The target was the protein annotated as RNA signal recognition particle 4.5S RNA.

Target sequence: MSYIDGFVIAVPTANKQKFIEHARHFDSLFIELGATRVIEAWGDDVPDGKVTDFSRAVQATAEETVAFSWVEWPDKATRHAGMKKMMEDPRMDPSTPGNPPMPFDGKRMIFGGFEPVVEVTA

Starting binder sequence: SEEEERKEHIRELRAHERMLERNLAIFNPGDEELGNGMVFMSMIKMAFLREILEGEPKRIVKRAERAAERSDSSKEILEIFLKAVREALEELS

The predicted pose of the binder on its target:
Amino acid sequence: MSYIDGFVIAVPTANKQKFIEHARHFDSLFIELGATRVIEAWGDDVPDGKVTDFSRAVQATAEETVAFSWVEWPDKATRHAGMKKMMEDPRMDPSTPGNPPMPFDGKRMIFGGFEPVVEVTA
Amino acid sequence: SEEEERKEHIRELRAHERMLERNLAIFNPGDEELGNGMVFMSMIKMAFLREILEGEPKRIVKRAERAAERSDSSKEILEIFLKAVREALEELS
Repeated sequence: MSYIDGFVIAVPTANKQKFIEHARHFDSLFIELGATRVIEAWGDDVPDGKVTDFSRAVQATAEETVAFSWVEWPDKATRHAGMKKMMEDPRMDPSTPGNPPMPFDGKRMIFGGFEPVVEVTA
Repeated sequence: SEEEERKEHIRELRAHERMLERNLAIFNPGDEELGNGMVFMSMIKMAFLREILEGEPKRIVKRAERAAERSDSSKEILEIFLKAVREALEELS
């Protein structure tokens, strides 16, 4: 049924506004390519764990905040087609003139595709 | 079919090869944010390739992803990925 791409990102806390601006610029393109919803959530109450936690997952420093983000797709087939088009779209190219620079270390980002297995709504 | 699937895999690998070659040709070590974007896009494309590829090409991509985890250099990561994409193409030839 629906499908989700999830992201966990260590973003320099000082770059919060740059992160928001970058996200607003690019996230509407996901919608154009078939996604139904994009959420970018800025870490607010992210606890330290004894074994692991969000911060350790992305090696976030004291000067960084964890962003938790996802893209919702109507189904896996639409996600595959959309991701393929996105990766070839010049508007997504970081070298395209006018595109905002990426305000975080792309190497430390973790991401993946997820099939929802339980969905409960109000 | 297997042949249509192989042709699709070759097309996806060649598309990423062209992207990596272009990015390396314009790579600027003084522009860290551009490098961040190049690595971000290439990591997503490598993960996509890992999902669709099978056999030795898939193993080549997985090894490249692990090797990239050990590097702090955006340029080196792009070079690791380019080498892997070319090796995977040779396997499908």

All structures and binding outcomes described here were computed, and none rests on a measured affinity.

The M43V substitution, in binder helix 2, was predicted to be tolerated, and the starting design remained the baseline. Methionine and valine both rested against target Phe111, which suggested that a shorter hydrophobic side chain could supply this contact.

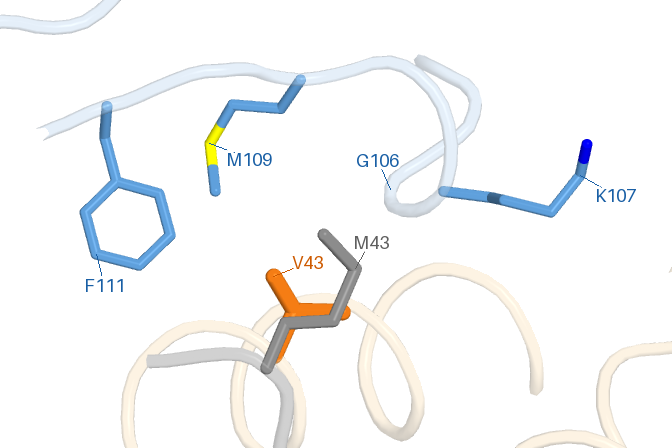
M43V is shown with target Gly106, Lys107, Met109 and Phe111, with the old side chain in gray, the new one in orange and target residues in blue. Here and below, any dashes link polar atoms that lie close in one sampled model; some don't hold up in repeat predictions, and the text doesn't count them.

E33F, also in helix 2, was predicted to be damaging. Phenylalanine kept the glutamate's contact with target Pro101, while binder Ile26 reached target Ser95 and binder Met38 and Met41 reached target Pro94. These gains did not explain the decline, although removing a negative charge near target Lys18 may have contributed.

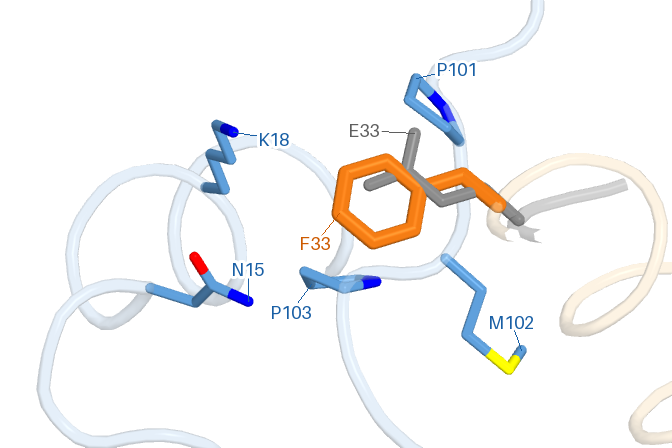
E33F is shown with target Lys18, Pro101, Met102 and Pro103.

The prediction for V39S in helix 2 was damaging. Valine had only grazed target Gly106 and Lys107, yet the serine design could not be placed reliably on the target. A small polar side chain may have covered this loop less well.

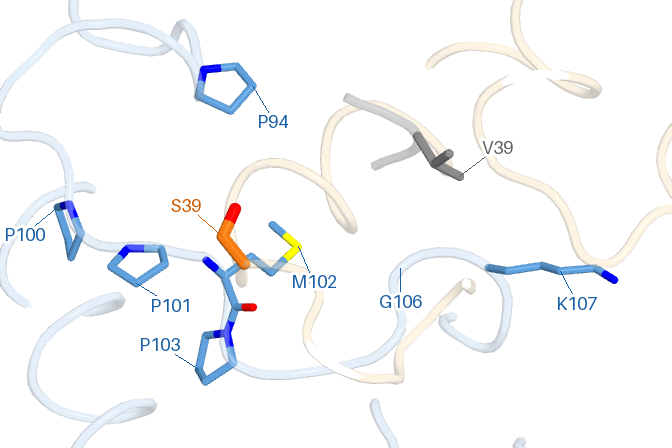
V39S is overlaid on the baseline pose, near target Met102, Gly106 and Lys107.

In a binder loop, S71E was predicted to be neutral and was not retained. Both serine and glutamate made only marginal contact with target Lys107, so the added charge apparently found no firm partner.

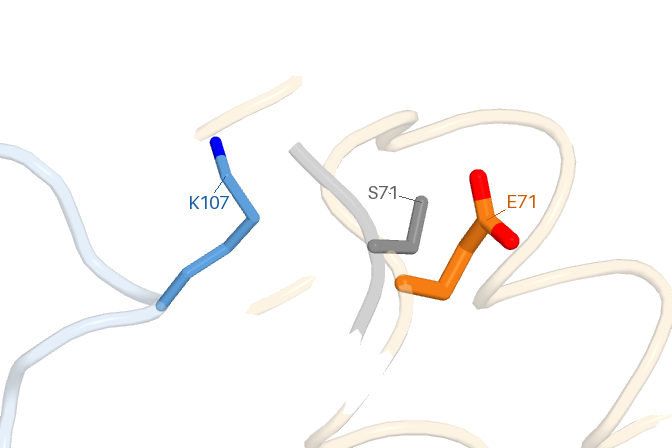
S71E is shown with target Lys107.

I44E in helix 2 was predicted to be severely damaging. Isoleucine had lain against Phe111 on a target strand, whereas the glutamate design had no dependable binding arrangement. The likely cause was the cost of stripping water from a carboxylate to set it against a nonpolar surface.

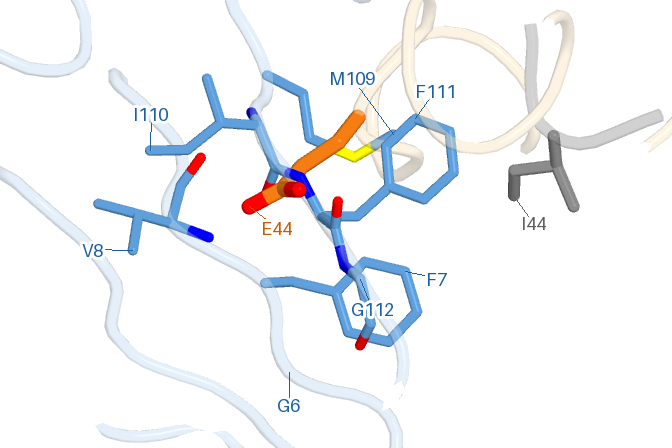
I44E is overlaid on the baseline pose, near target Phe7, Met109 and Phe111.

S74E, in helix 4, was predicted to be advantageous, and this design became the baseline. Neither residue held a steady contact with the target. Elsewhere, binder Asn36 gained a hydrogen bond to the backbone of target Gly106 and lost contact with target Met102, binder Phe40 exchanged target Phe104 for Gly106, and binder Met43 left target Phe111. Longer-range attraction to target Lys107 was plausible, but the contacts did not establish a cause.

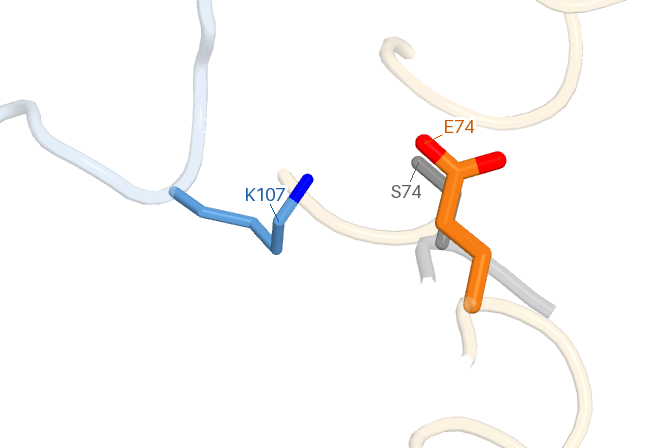
S74E is shown with target Lys107.

The loop substitution G30D left predicted binding essentially unchanged and was not kept. Neither glycine nor aspartate engaged the target consistently, as expected of a position outside the interface.

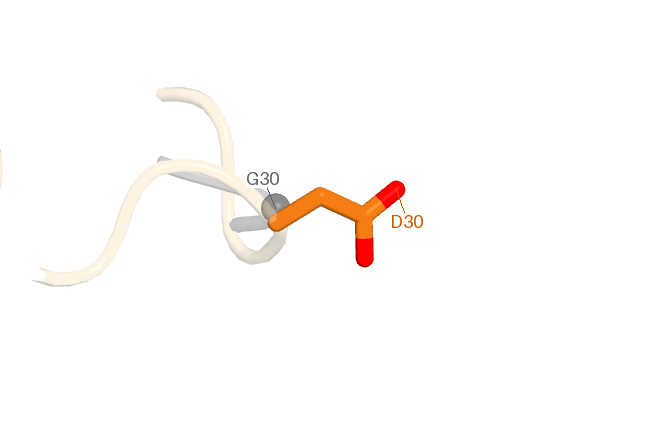
G30D is shown, with no target residue close enough to be drawn.

Shortening an acidic side chain in helix 1 with E12D was predicted to be damaging. Glutamate had lain along target Lys84, whereas aspartate formed a salt bridge with it, and both sat near the like charge of target Glu88. Binder Phe48 also gained contact with target Met83. The longer side chain's packing may have been worth more than the ion pair, which must compete with water.

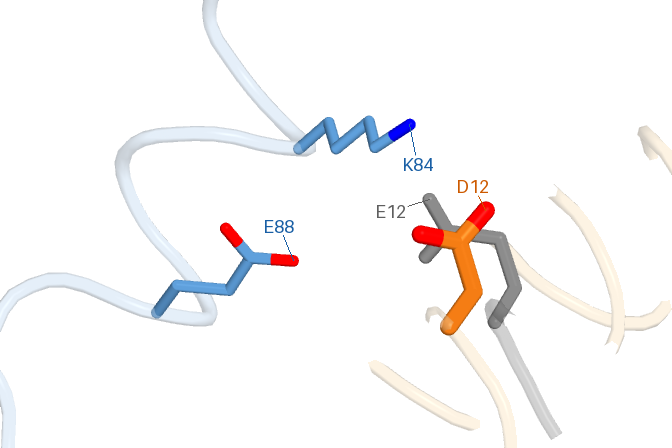
E12D is shown with target Lys84 and Glu88.

For M43D, the predicted effect was strongly damaging. In this baseline, binder Met43 leaned on target Lys107, and with aspartate no reliable complex emerged. Despite the nearby lysine, a carboxylate probably suited neither the backbone carbonyls nor the nonpolar side chains in this part of the target.

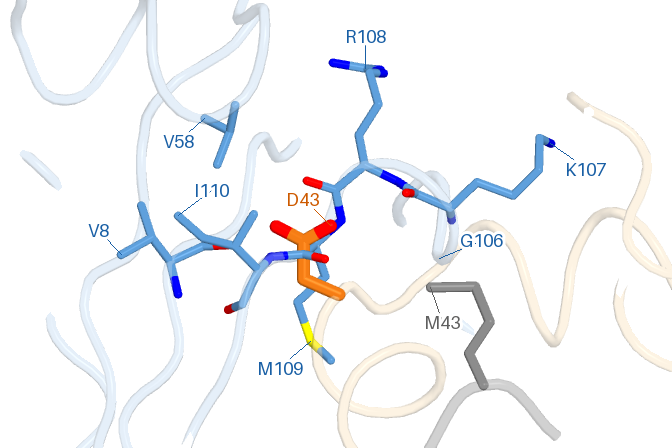
M43D is overlaid on the baseline pose, near target Gly106, Lys107, Arg108 and Met109.

The charge reversal K45E in helix 2 was predicted to be damaging. Both side chains touched target Met87, but the neighboring contacts shifted. Binder Asn36 and Phe40 left target Gly106 for target Met102 and Phe104, respectively, and binder Met43 lost target Lys107. Repulsion between the new glutamate and target Glu88 was one possible explanation.

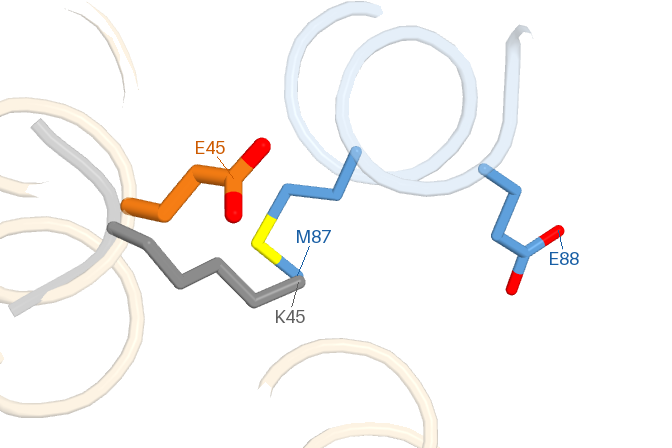
K45E is shown with target Met87 and Glu88.

M43E was predicted to be highly damaging. The methionine's contact with target Lys107 gave way to a complex of uncertain geometry. Because glutamate failed as aspartate had, while valine had been tolerated in the starting design, negative charge seemed a likelier cause than side-chain length.

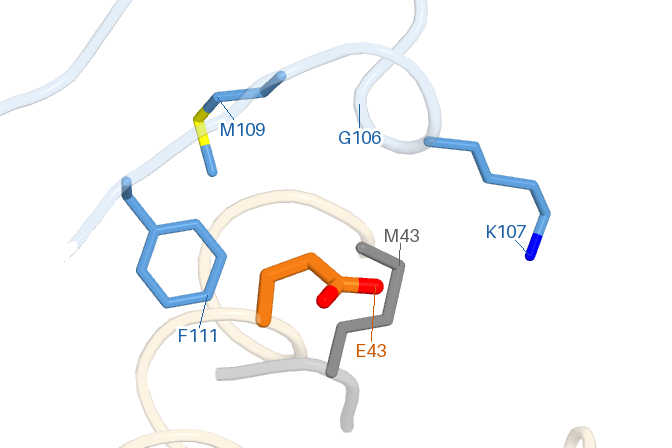
M43E is shown with target Gly106, Lys107, Met109 and Phe111.

Removing an aromatic ring from helix 2 with F40A was predicted to be strongly advantageous, and the substitution joined S74E in the baseline. Phenylalanine had contacted target Met102, Gly106 and Met109, of which alanine kept only Met102. Binder Leu34, Asn36 and Met43 also lost their respective interactions with target Ser95, Gly106 and Lys107. In helix 1, however, binder Arg11 and Ala15 now met target Glu88, and binder Glu12 met target Met87. The bulky ring may have propped the binder away from the target helix, so that removing it allowed a better overall fit.

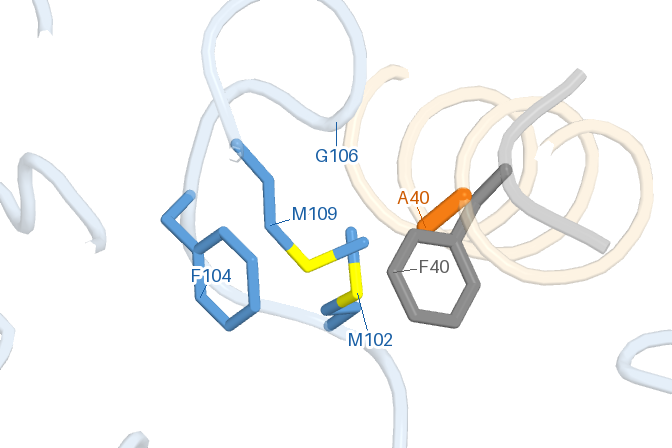
F40A is shown with target Met102, Phe104, Gly106 and Met109.

Against this baseline, G37S in helix 2 was predicted to be damaging. Glycine had only brushed target Pro94 and Met102, whereas serine pressed on the proline and hydrogen-bonded to the methionine's backbone. Binder Asn36 and Met38 gained loop contacts too, but binder Glu12 lost target Met87, and binder Glu33 lost both target Met102 and a salt bridge to target Lys18. Even a small side chain here appeared to shift the binder at the expense of other interactions.

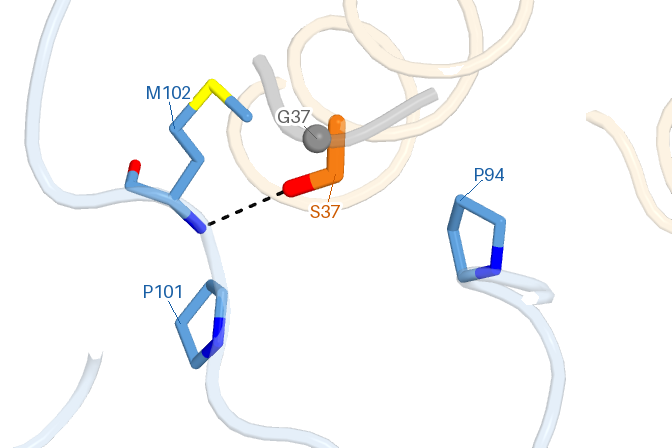
G37S is shown with target Pro94, Pro101 and Met102.

V39W was predicted to be severely damaging. Valine had rested on target Lys107, and tryptophan extended the contact to target Gly106. Other gains included a salt bridge from binder Glu74 to target Lys107, but binder Arg11 lost its packing and salt bridge with target Glu88, and binder His16 lost target Met87. Bulk against the loop seemed to lever helix 1 away. Together with the serine result, this pointed to a preference for a modest nonpolar side chain.

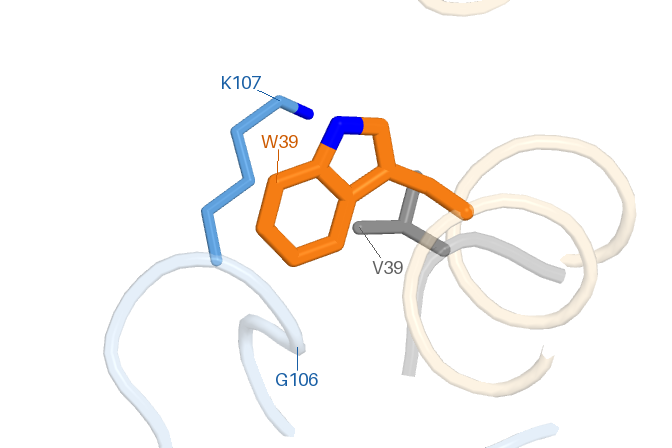
V39W is shown with target Gly106 and Lys107.

In helix 2, M38V was predicted to be tolerated, and the baseline stood. Valine sat more firmly on target Pro94 than methionine had. Gains elsewhere, including contact between binder Ala40 and target Met109, may have been offset by losses such as the hydrogen bond from binder Asn23 to target Ser95 and the salt bridge from binder Glu33 to target Lys18.

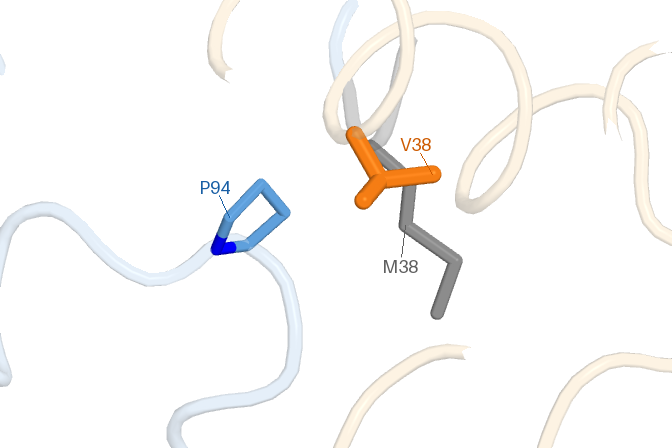
M38V is shown with target Pro94.

No appreciable change was predicted for I26N in helix 1, which was not adopted. Asparagine lay against target Ser95 just as isoleucine had, suggesting that this small polar partner did not require a hydrophobic neighbor.

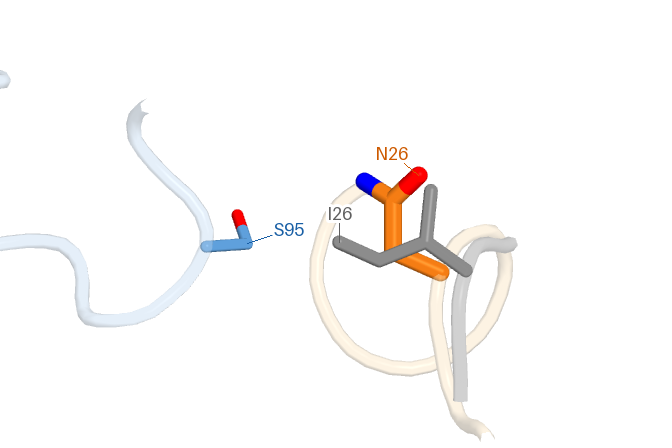
I26N is shown with target Ser95.

R11K, also in helix 1, was predicted to be tolerated but did not displace the baseline. Lysine preserved the arginine's packing and salt bridge with target Glu88, and binder Met38 gained contact with target Pro94. Either long, positively charged side chain appeared adequate.

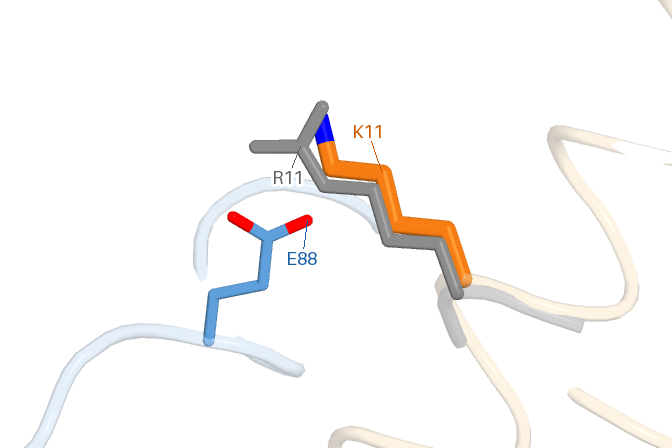
R11K is shown with target Glu88.

The M43R design was predicted to be advantageous and became the baseline. Arginine kept the contact that methionine had been making with target Phe111 and added hydrogen bonds to the backbone of target Gly106 and Met109. Binder Met38, Val39 and Ala40 also gained contacts with target Pro94, Gly106 and Met109, respectively. Arginine combines a nonpolar stem with a tip that donates hydrogen bonds to carbonyl oxygens. This offered a reading of the whole series at this position: valine and methionine supplied packing alone, arginine also satisfied the backbone, and the acids probably repelled it.

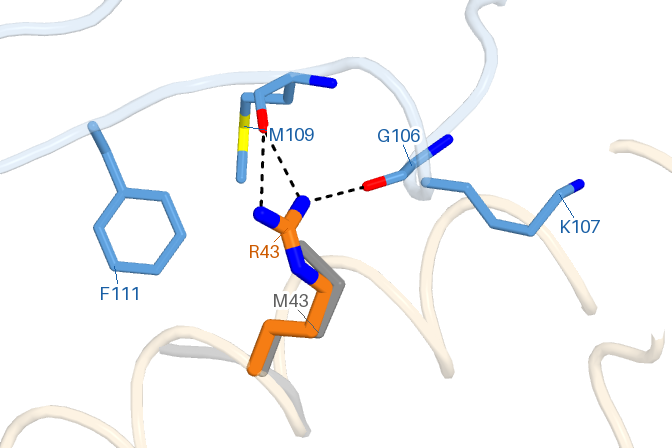
M43R is shown with target Gly106, Lys107, Met109 and Phe111.

N23H in helix 1 was predicted to be neutral and was not carried forward. Asparagine had hydrogen-bonded to target Asp93 and Ser95. Histidine kept the bond to Asp93 and lay against that residue and target Pro94. Binder Leu34 moved from target Pro94 to Ser95, while binder Ile26 and Met38 lost their contacts with this loop, so the changes appeared to cancel out.

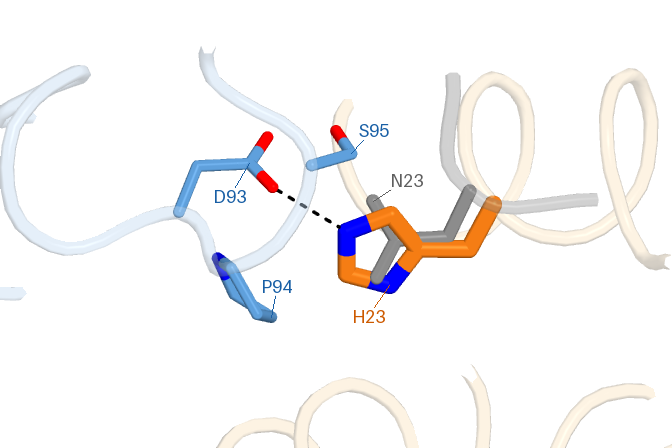
N23H is shown with target Asp93, Pro94 and Ser95.

The best design overall carried F40A, M43R and S74E. It was predicted to bind far better than the starting design, and its interface was modelled with confidence.

Final binder sequence: SEEEERKEHIRELRAHERMLERNLAIFNPGDEELGNGMVAMSRIKMAFLREILEGEPKRIVKRAERAAERSDSEKEILEIFLKAVREALEELS

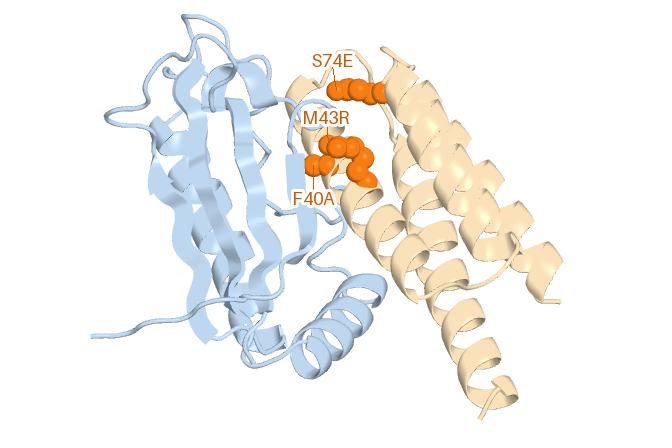
The final complex is shown with the target in pale blue, the binder in pale orange and the side chains changed by F40A, M43R and S74E as orange spheres.

Taken together, the predictions favored a binder whose helix 2 laid nonpolar side chains on the target's methionine-rich surface. Binder Ile44 met target Met86, Met109 and Phe111, and binder Phe48, which was never varied, met target His80, Met83, Lys84 and Met87. Facing the target loops, size appeared to matter, with glycine preferred at binder position 37, valine at 39 and alanine at 40. Position 43 did best with arginine, which could both pack and donate hydrogen bonds to the target backbone.

Around this core, the predictions favored a positive side chain at binder position 11 for target Glu88, lysine at 45 beside target Met87, and glutamate at 12, 33 and 74. In the final model, binder Glu33 and Glu74 paired with target Lys18 and Lys107, respectively. Binder positions 23, 26, 30, 38 and 71 each accepted the one alternative tried. The changes to avoid were chiefly acids at 43 or 44 and large aromatic rings at 39 or 40, followed by aspartate at 12, phenylalanine at 33, serine at 37 or 39, and glutamate at 45. Extra contacts with the target loops were not favored when they came at the cost of those between binder helix 1 and target Met87 or Glu88.